# Substitutions in a minibinder against a TACK group PIN domain-containing protein

Target, a PIN domain-containing protein from the TACK group: MSLILIDTNVFLELLLGRKRAEECERLLDLVSKGEIEAVVTHFSVHALEAILKDSEALILLLRNIQYSSGLYVYSTDLTEEEAIAIVSQKMGRDFDDSLQYYVAKKLGAECIVSFDKHFDGLDIPRVEPKHILERTRKR

Starting binder, 87 residues: MSFRYRELSMTPLEQIRDALESLRENLRFLRERADTLSPTARRTARIFLRSRIESLEEFIAEETGKPNPAHDAVAAAFNEFFAGDDQ

The two are predicted to dock like this:
Amino acid sequence: MSLILIDTNVFLELLLGRKRAEECERLLDLVSKGEIEAVVTHFSVHALEAILKDSEALILLLRNIQYSSGLYVYSTDLTEEEAIAIVSQKMGRDFDDSLQYYVAKKLGAECIVSFDKHFDGLDIPRVEPKHILERTRKR
Amino acid sequence: MSFRYRELSMTPLEQIRDALESLRENLRFLRERADTLSPTARRTARIFLRSRIESLEEFIAEETGKPNPAHDAVAAAFNEFFAGDDQ
Repeated sequence: MSLILIDTNVFLELLLGRKRAEECERLLDLVSKGEIEAVVTHFSVHALEAILKDSEALILLLRNIQYSSGLYVYSTDLTEEEAIAIVSQKMGRDFDDSLQYYVAKKLGAECIVSFDKHFDGLDIPRVEPKHILERTRKR
Repeated sequence: MSFRYRELSMTPLEQIRDALESLRENLRFLRERADTLSPTARRTARIFLRSRIESLEEFIAEETGKPNPAHDAVAAAFNEFFAGDDQ
């Protein structure tokens, strides 16, 4: 299985118990076990920290990220973020989406797993967790 | 492998011992806070610890070919803590 990039909203859907939480849980379980290789940006981790505002949930999430065999965290540096900001302006996309796209391209991710349709139309496909699960189930 | 540590010098038995110790610590963390855990924290714990318990079970079976009583005890404690959550 090729590398996937997992967007912030997949984690949020799961952790907040939203309607698509089940497919997010199943995807992240496979990543945790190392059956799927995935990257999450440190930017997304920081966004989760800011949104959840729940120290105990955050501790448990961070422990899981560190333990997950198939999950890699990518941290952008300031030079990369300057370049991302320039591209964001040129493409007319917000910085957050542009950062996720940049990392997906740099690391050769086959897709961006996200519920955010703003990733549609890029040269990397956007898929939802259920789409990845359908591919894996055929095995 | 789904159960790989960054410390590649560890033997399989050391890896199992370390994983069980980590799981026990997490269950203790939950029990100490059982009355105050938010729904989010409780959900987070259930999802992630279940995955780790299952992965460790698979690793134990692959490496030893037999049940591990300490793992069984951890799984039982996990199930007891979350017994009402699937209701």

The site is mostly helical. Its middle is a nonpolar patch formed by target L14, L15, I59, L60 and L61, with N64 and Y67 alongside. Target E25, D29, K33 and E35 make up one charged rim, and D54 and E56 another. The starting binder covers this surface mainly with helices 2 and 3.

All structures here are models, and the effects on binding are estimated from them without experimental testing. Each variant is built on and compared with the best design so far, called the parent. Substitutions always refer to the binder.

## 1. S55G

For the S55G variant, the predicted result is a large gain in binding over the parent. Position 55, in helix 3, only grazes target K33 as either serine or glycine, so its own contacts do not explain the gain.

The differences lie in helix 2. Binder D18 gains a hydrogen bond to target Y67, binder S22 settles against the same tyrosine, and binder N26 switches its hydrogen bond from target R63 to N64. Binder R33 loses some packing against target E56. Removing the serine side chain may let the binder sit a little differently on the site. S55G is carried forward.

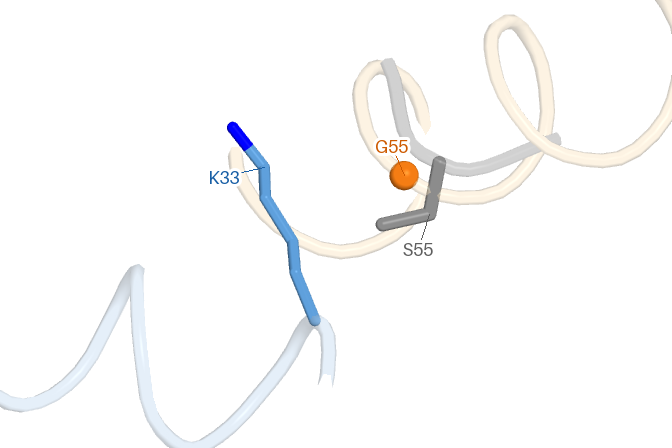
S55G beside target K33, with the old side chain in gray, the new residue in orange and the target in blue. In every panel, a dashed line is a polar contact in that particular model; the text counts only contacts that most of the models share.

## 2. F3Y

F3Y is predicted to leave the binder about as potent at binding the target as the parent. In helix 1, F3 rests against target V73, and tyrosine keeps that contact while also reaching target Y72. The aromatic ring is preserved, and the added hydroxyl seems to matter little. The parent keeps F3.

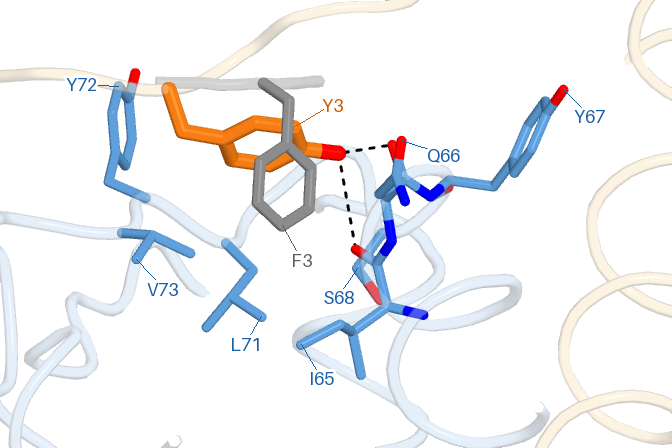
F3Y with nearby target residues, including Y67, Y72 and V73.

## 3. S2N/F3H/F29E

Following S2N/F3H/F29E, the modeled complex shows severely impaired binding and has no reliable arrangement. In the parent, S2 brushes target Y72 and V73, binder F3 lies against target V73, and F29 in helix 2 covers target I59 and L60.

Glutamate at 29 would put a negative charge on nonpolar side chains near target E56. That is a plausible cause, although it cannot be separated from the other two substitutions. None is kept.

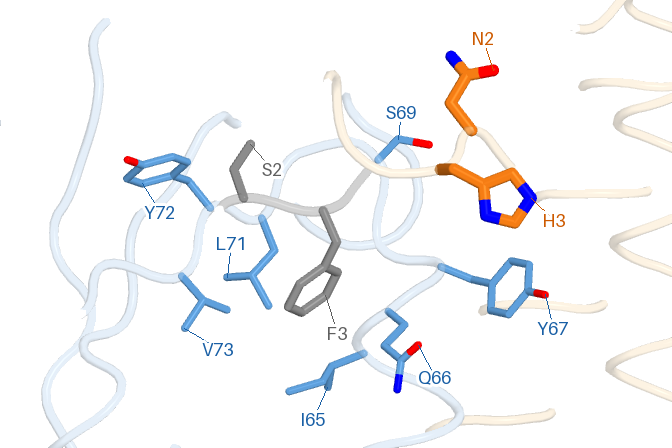
S2N and F3H laid onto the parent's pose, near target Y67, Y72 and V73.

## 4. N26I

Against the parent, the N26I variant loses heavily on predicted affinity. N26, in helix 2, hydrogen-bonds to target N64, whereas the isoleucine variant cannot be placed on the target with confidence. A branched hydrocarbon offers neither donor nor acceptor, so it probably deprives the target amide of a partner. N26 stays.

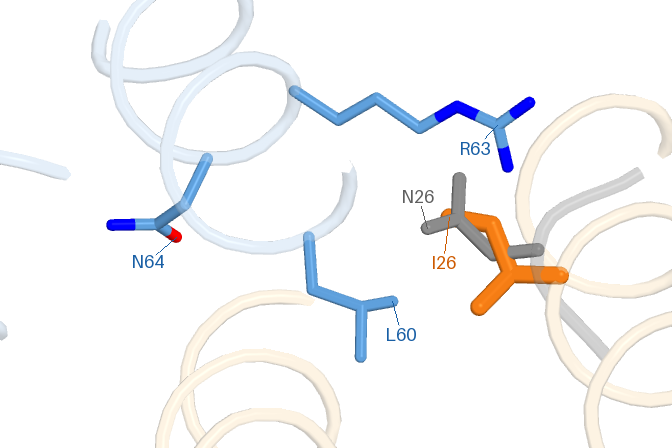
N26I with target L60, R63 and N64.

## 5. A45M

Computed binding after A45M is much weaker than the parent's. The methyl group of A45, in helix 3, sits directly against target L60, and with methionine no dependable binding mode emerges. Both residues are nonpolar, so the likely problem is size: a long side chain could hold the helices of the two proteins apart. A45 is retained.

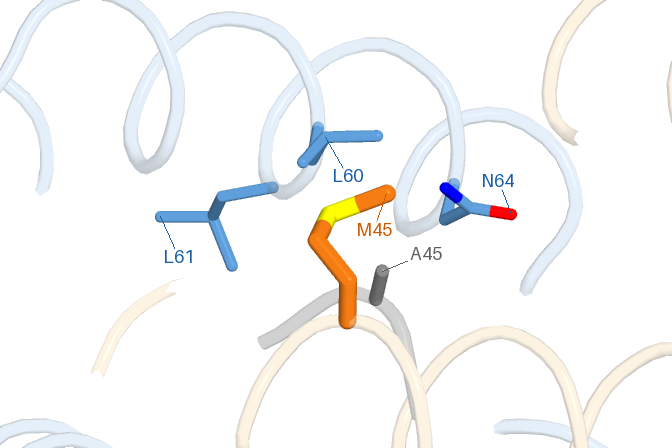
A45M laid onto the parent's pose, with target L60, L61 and N64.

## 6. I47F

When the I47F variant is assessed for binding, the prediction is a gain over the parent. I47, in helix 3, contacts target L14 and E25. Phenylalanine keeps these and extends to target L28 and D29, suggesting that the broad ring covers leucines and the carbon stems of acidic residues more fully.

Nearby, binder R43 moves its hydrogen bond from the backbone of target L14 to that of L15 and comes to lie against target L16. I47F joins S55G in the parent.

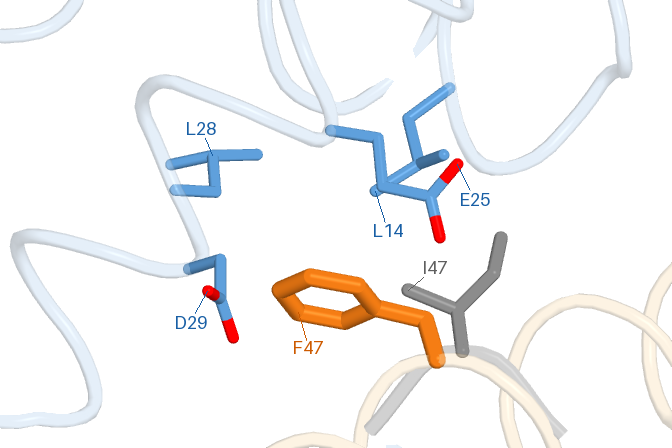
I47F with target L14, E25, L28 and D29.

## 7. R33L

R33L is expected to render the binder far less potent at binding than the parent. R33, in helix 2, runs alongside target E56 and forms a salt bridge with it. With leucine, the binder's placement becomes uncertain. Leucine is shorter and cannot pair with a carboxylate, which suggests that this rim needs the positive charge or reach of arginine. The substitution is dropped.

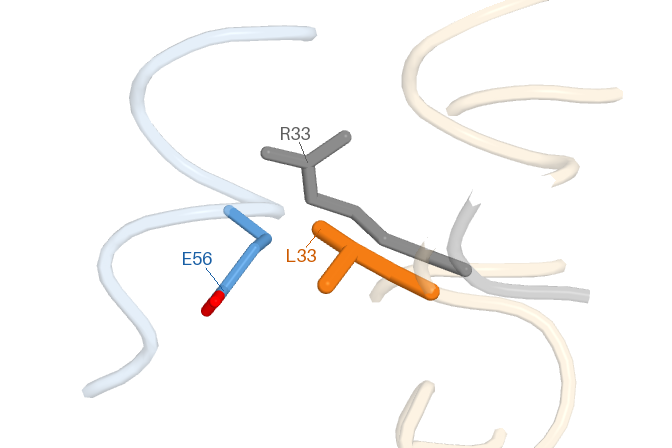
R33L beside target E56.

## 8. R33L/F48M/R52G

Following R33L/F48M/R52G, predicted binding is greatly impaired, and no well-defined complex results. Besides the salt bridge from binder R33 to target E56, the variant alters central residues of helix 3. Binder F48 nestles among target L61, N64 and I65, while binder R52 hydrogen-bonds to target N64 and leans on Y67.

Methionine gives up the flat ring, and glycine removes the side chain altogether. Since R33L is very damaging alone, their own cost is unknown. The parent is unchanged.

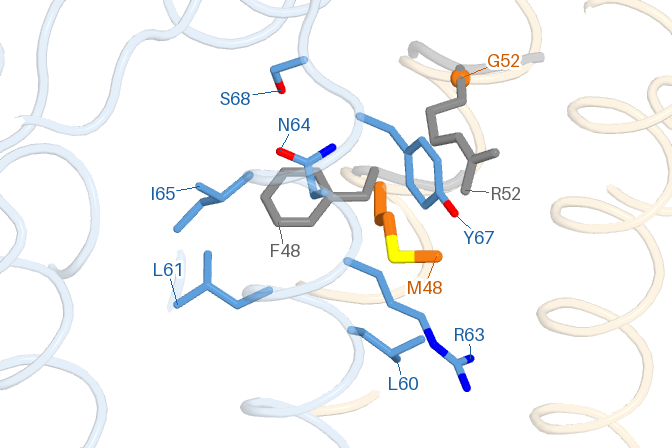
F48M and R52G with target residues including L61, N64, I65 and Y67.

## 9. T44M

Against the parent, T44M loses by a wide margin on modeled affinity. T44, in helix 3, fits against target L15, L60 and L61. Methionine retains these neighbors and also reaches target N64, while binder T40 and F47 pick up contacts with target L15 and N64, respectively.

However, binder D18 and S22 lose their hold on target Y67, and binder N26 returns from target N64 to R63. This undoes the arrangement that appeared with S55G, so the extra bulk probably displaces helix 2. T44 is kept.

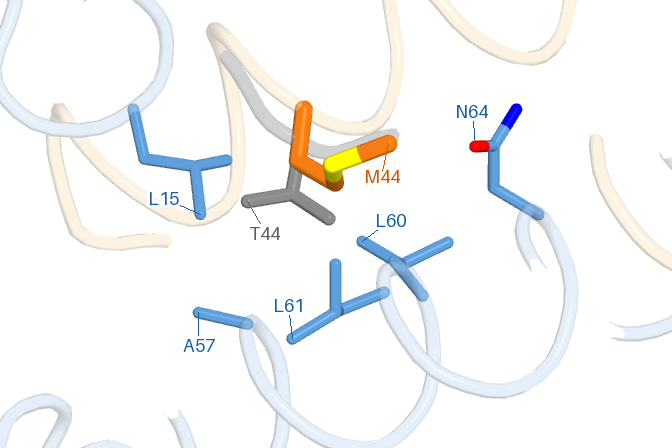
T44M among target L15, A57, L60, L61 and N64.

## 10. D18P

Binding after D18P is predicted to be far weaker than the parent's. D18, in helix 2, hydrogen-bonds to target Y67, while proline makes no lasting contact. Binder S22 also leaves target Y67 and binder R52 loses packing against target N64, although binder R43 gains contact with target L15.

Proline removes the carboxylate and lacks the backbone NH that a helix uses, so both the missing bond and a distorted helix may contribute. D18 remains.

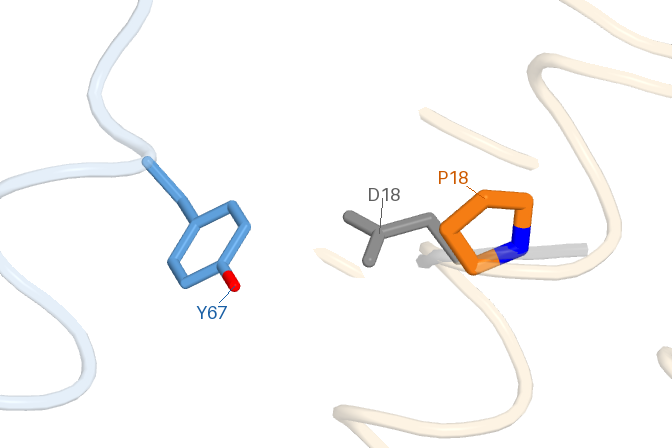
D18P beside target Y67.

## 11. F3Y/R6E/A45Y

For the F3Y/R6E/A45Y variant, the computed result is a large loss of binding relative to the parent, with no trustworthy docking geometry. In the parent, F3 only skims the target around Q66 and Y72, binder R6 lies along target Y67 and hydrogen-bonds to it, and binder A45 meets target L60.

F3Y was neutral in an earlier parent, which points toward the charge reversal at 6 or the bulk at 45. Crowding would agree with A45M, but neither cause is isolated. All three are discarded.

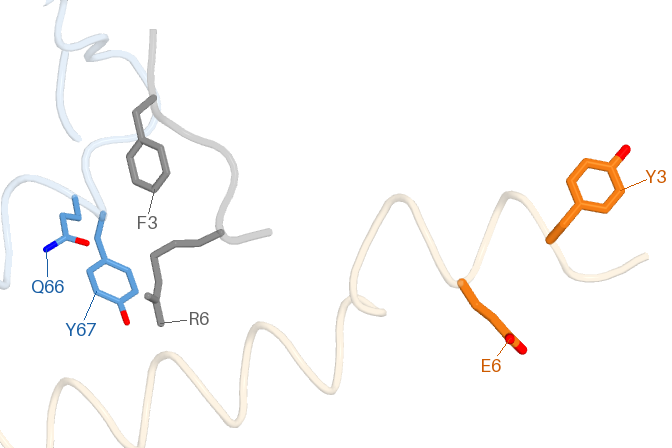
F3Y and R6E laid onto the parent's pose, with target Q66 and Y67.

## 12. R4D/D18V/T40K

R4D/D18V/T40K is predicted to make the binder much less potent at binding than the parent. R4, in helix 1, forms a salt bridge with target E37 and a hydrogen bond to the backbone of target S69, and binder D18 bonds to target Y67. Neither replacement maintains a target contact.

At position 40 in helix 3, lysine turns glancing contacts into packing against target L16 and a hydrogen bond to the backbone of target L52. The lost polar interactions appear to outweigh anything it adds, and the parent stands.

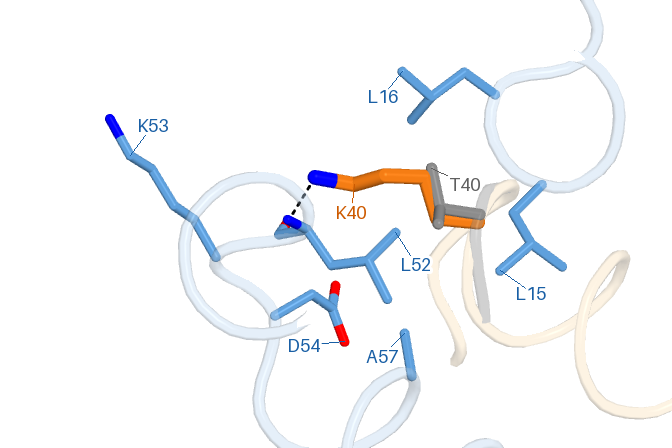
T40K with target residues including L15, L16, L52 and D54.

## 13. L49K

Following L49K, the modeled complex shows sharply impaired binding and no settled orientation. L49, in helix 3, has only marginal contact with target N64, so the interface contacts do not explain the loss. The leucine may support the binder's own helix packing, where a charge would be costly to bury. L49 is retained.

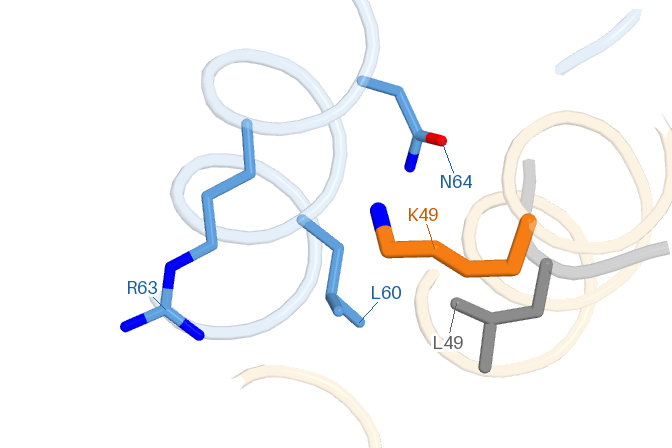
L49K near target L60, R63 and N64.

## 14. R43M

Against the parent, the R43M variant loses badly on expected affinity. R43, in helix 3, hydrogen-bonds to the backbone of target L15 and L16 and lies over L16 and G17. The methionine variant finds no convincing position on the target.

Arginine suits the exposed carbonyls at the end of a helix. Methionine mimics its long stem but cannot donate those bonds, which probably accounts for the loss. R43 stays.

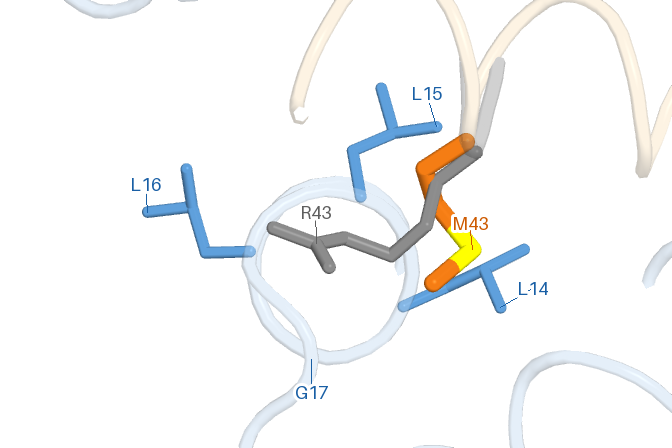
R43M with target L14, L15, L16 and G17.

## 15. F29S/F48L/L49V

Predicted binding after F29S/F48L/L49V is much weaker than the parent's, and the complex is poorly defined. Binder F29 spans target E56, I59 and L60, binder F48 covers target L61, N64 and I65, and binder L49 just reaches target N64.

Every replacement is smaller, so together they probably leave the nonpolar center underfilled. Their separate effects are unresolved, and none is adopted.

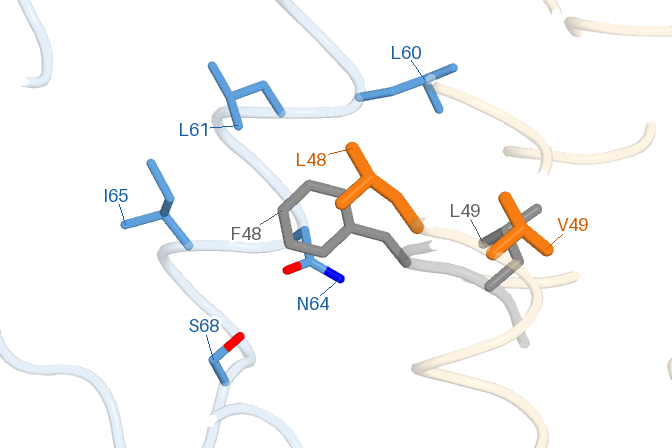
F48L and L49V with target L60, L61, N64, I65 and S68.

## 16. R6I/F47S/G55W

Assessed for binding, R6I/F47S/G55W gives a large predicted loss relative to the parent and cannot be docked with any certainty. Isoleucine cannot reproduce the hydrogen bond from binder R6 to target Y67. Serine at 47 removes the ring that covers target L14, E25, L28 and D29, and tryptophan at 55 adds bulk near target K33, where glycine was favored over serine. Any of these could contribute, and the variant is set aside.

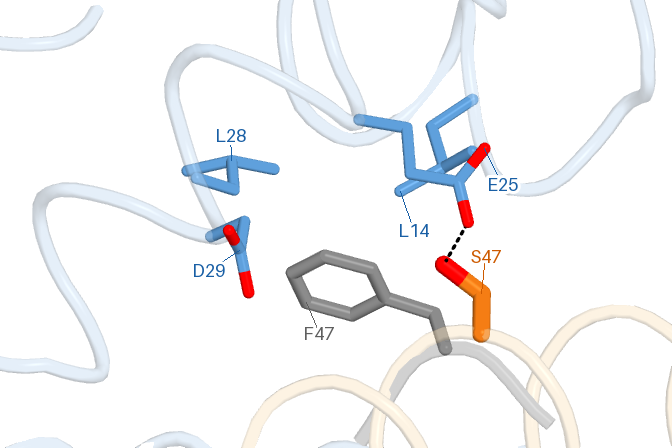
F47S with target L14, E25, L28 and D29.

## 17. S9G/A19S/A61L

S9G/A19S/A61L is expected to render the binder more potent at binding than the parent. Position 9, in a loop, and position 61, in helix 3, make no persistent target contact before or after. In helix 2, the new S19 comes just within reach of target Y67.

The clearer change is at the binder's N-terminus, where S2 meets target Y67 and the backbones of binder F3 and R4 hydrogen-bond to the backbone of target Q66. A more flexible loop might allow this, but no single substitution can be credited. All three are carried forward.

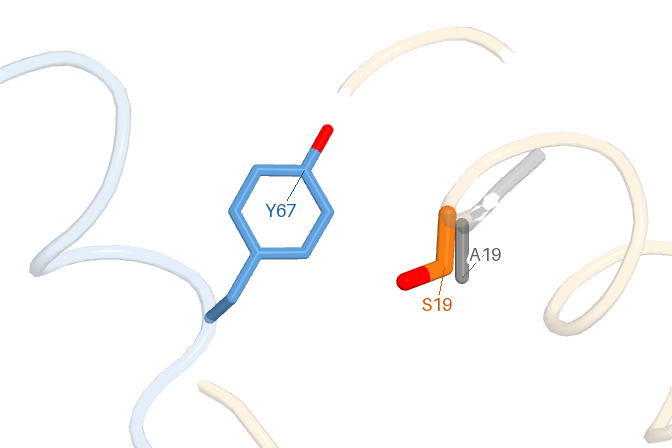
A19S beside target Y67.

## 18. R52K/E54L/G55P

Following R52K/E54L/G55P, computed binding is severely impaired, with no credible bound arrangement. Binder R52 bonds to target N64 and rests on Y67, and lysine lacks its flat guanidinium group. E54L removes a like charge near target D29 but also the salt bridge to target K33. Proline at 55, where glycine hardly contacts the target, may kink helix 3. These effects cannot be separated, and the parent is kept.

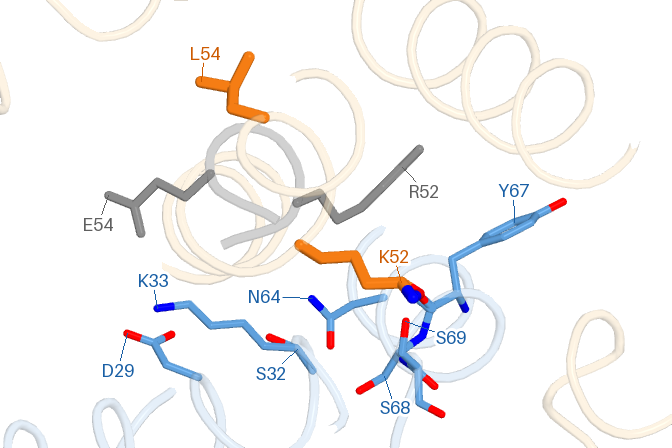
R52K and E54L with target residues including D29, K33, N64 and Y67.

## 19. T44F

Against the parent, T44F loses heavily on predicted affinity. Phenylalanine keeps threonine's contacts with target L15, L60 and L61 and adds L14 and N64, while binder F48 gains target L60. However, binder R4 loses a hydrogen bond to target Q66, binder L30 leaves target L60, and binder N26 again shifts from target N64 to R63.

As with methionine, a larger residue here seems to gain local contact by disturbing the wider fit. T44 is retained.

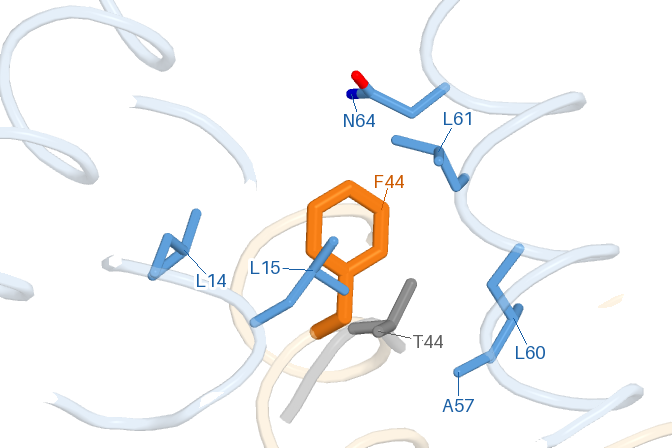
T44F among target L14, L15, A57, L60, L61 and N64.

## The best design and what the target favors

The best design carries S9G/A19S/I47F/S55G/A61L and is predicted to bind far better than the start.

Final sequence: MSFRYRELGMTPLEQIRDSLESLRENLRFLRERADTLSPTARRTARFFLRSRIEGLEEFILEETGKPNPAHDAVAAAFNEFFAGDDQ

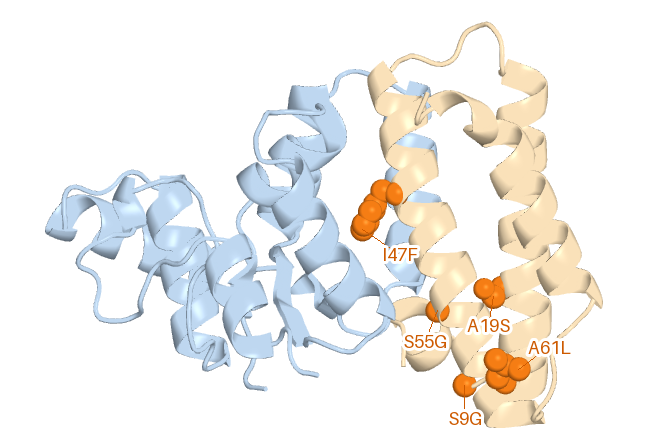
The whole final complex, with the target in pale blue, the binder in pale orange and side chains that differ from the start as orange spheres.

The predictions favor aromatic residues at binder positions 29, 47 and 48 over the target's leucine-rich surface, although only position 47 was tested alone. Between them, positions 44 and 45 do best with small side chains, threonine and alanine, facing target L60 and its neighbors.

Around this center, the models favor matched polar partners: binder N26 and R52 for target N64, binder D18 and S22 for target Y67, binder R33 for target E56, and binder R43 for the backbone around target L15. Glycine at 55 and leucine at 49 are preferred despite making little direct contact.

The predictions argue against bulk at 44 or 45, nonpolar replacements at 26, 33 or 43, lysine at 49, and proline in the interface helices. Added contact appears useful only when the surrounding hydrogen bonds to target N64 and Y67 survive.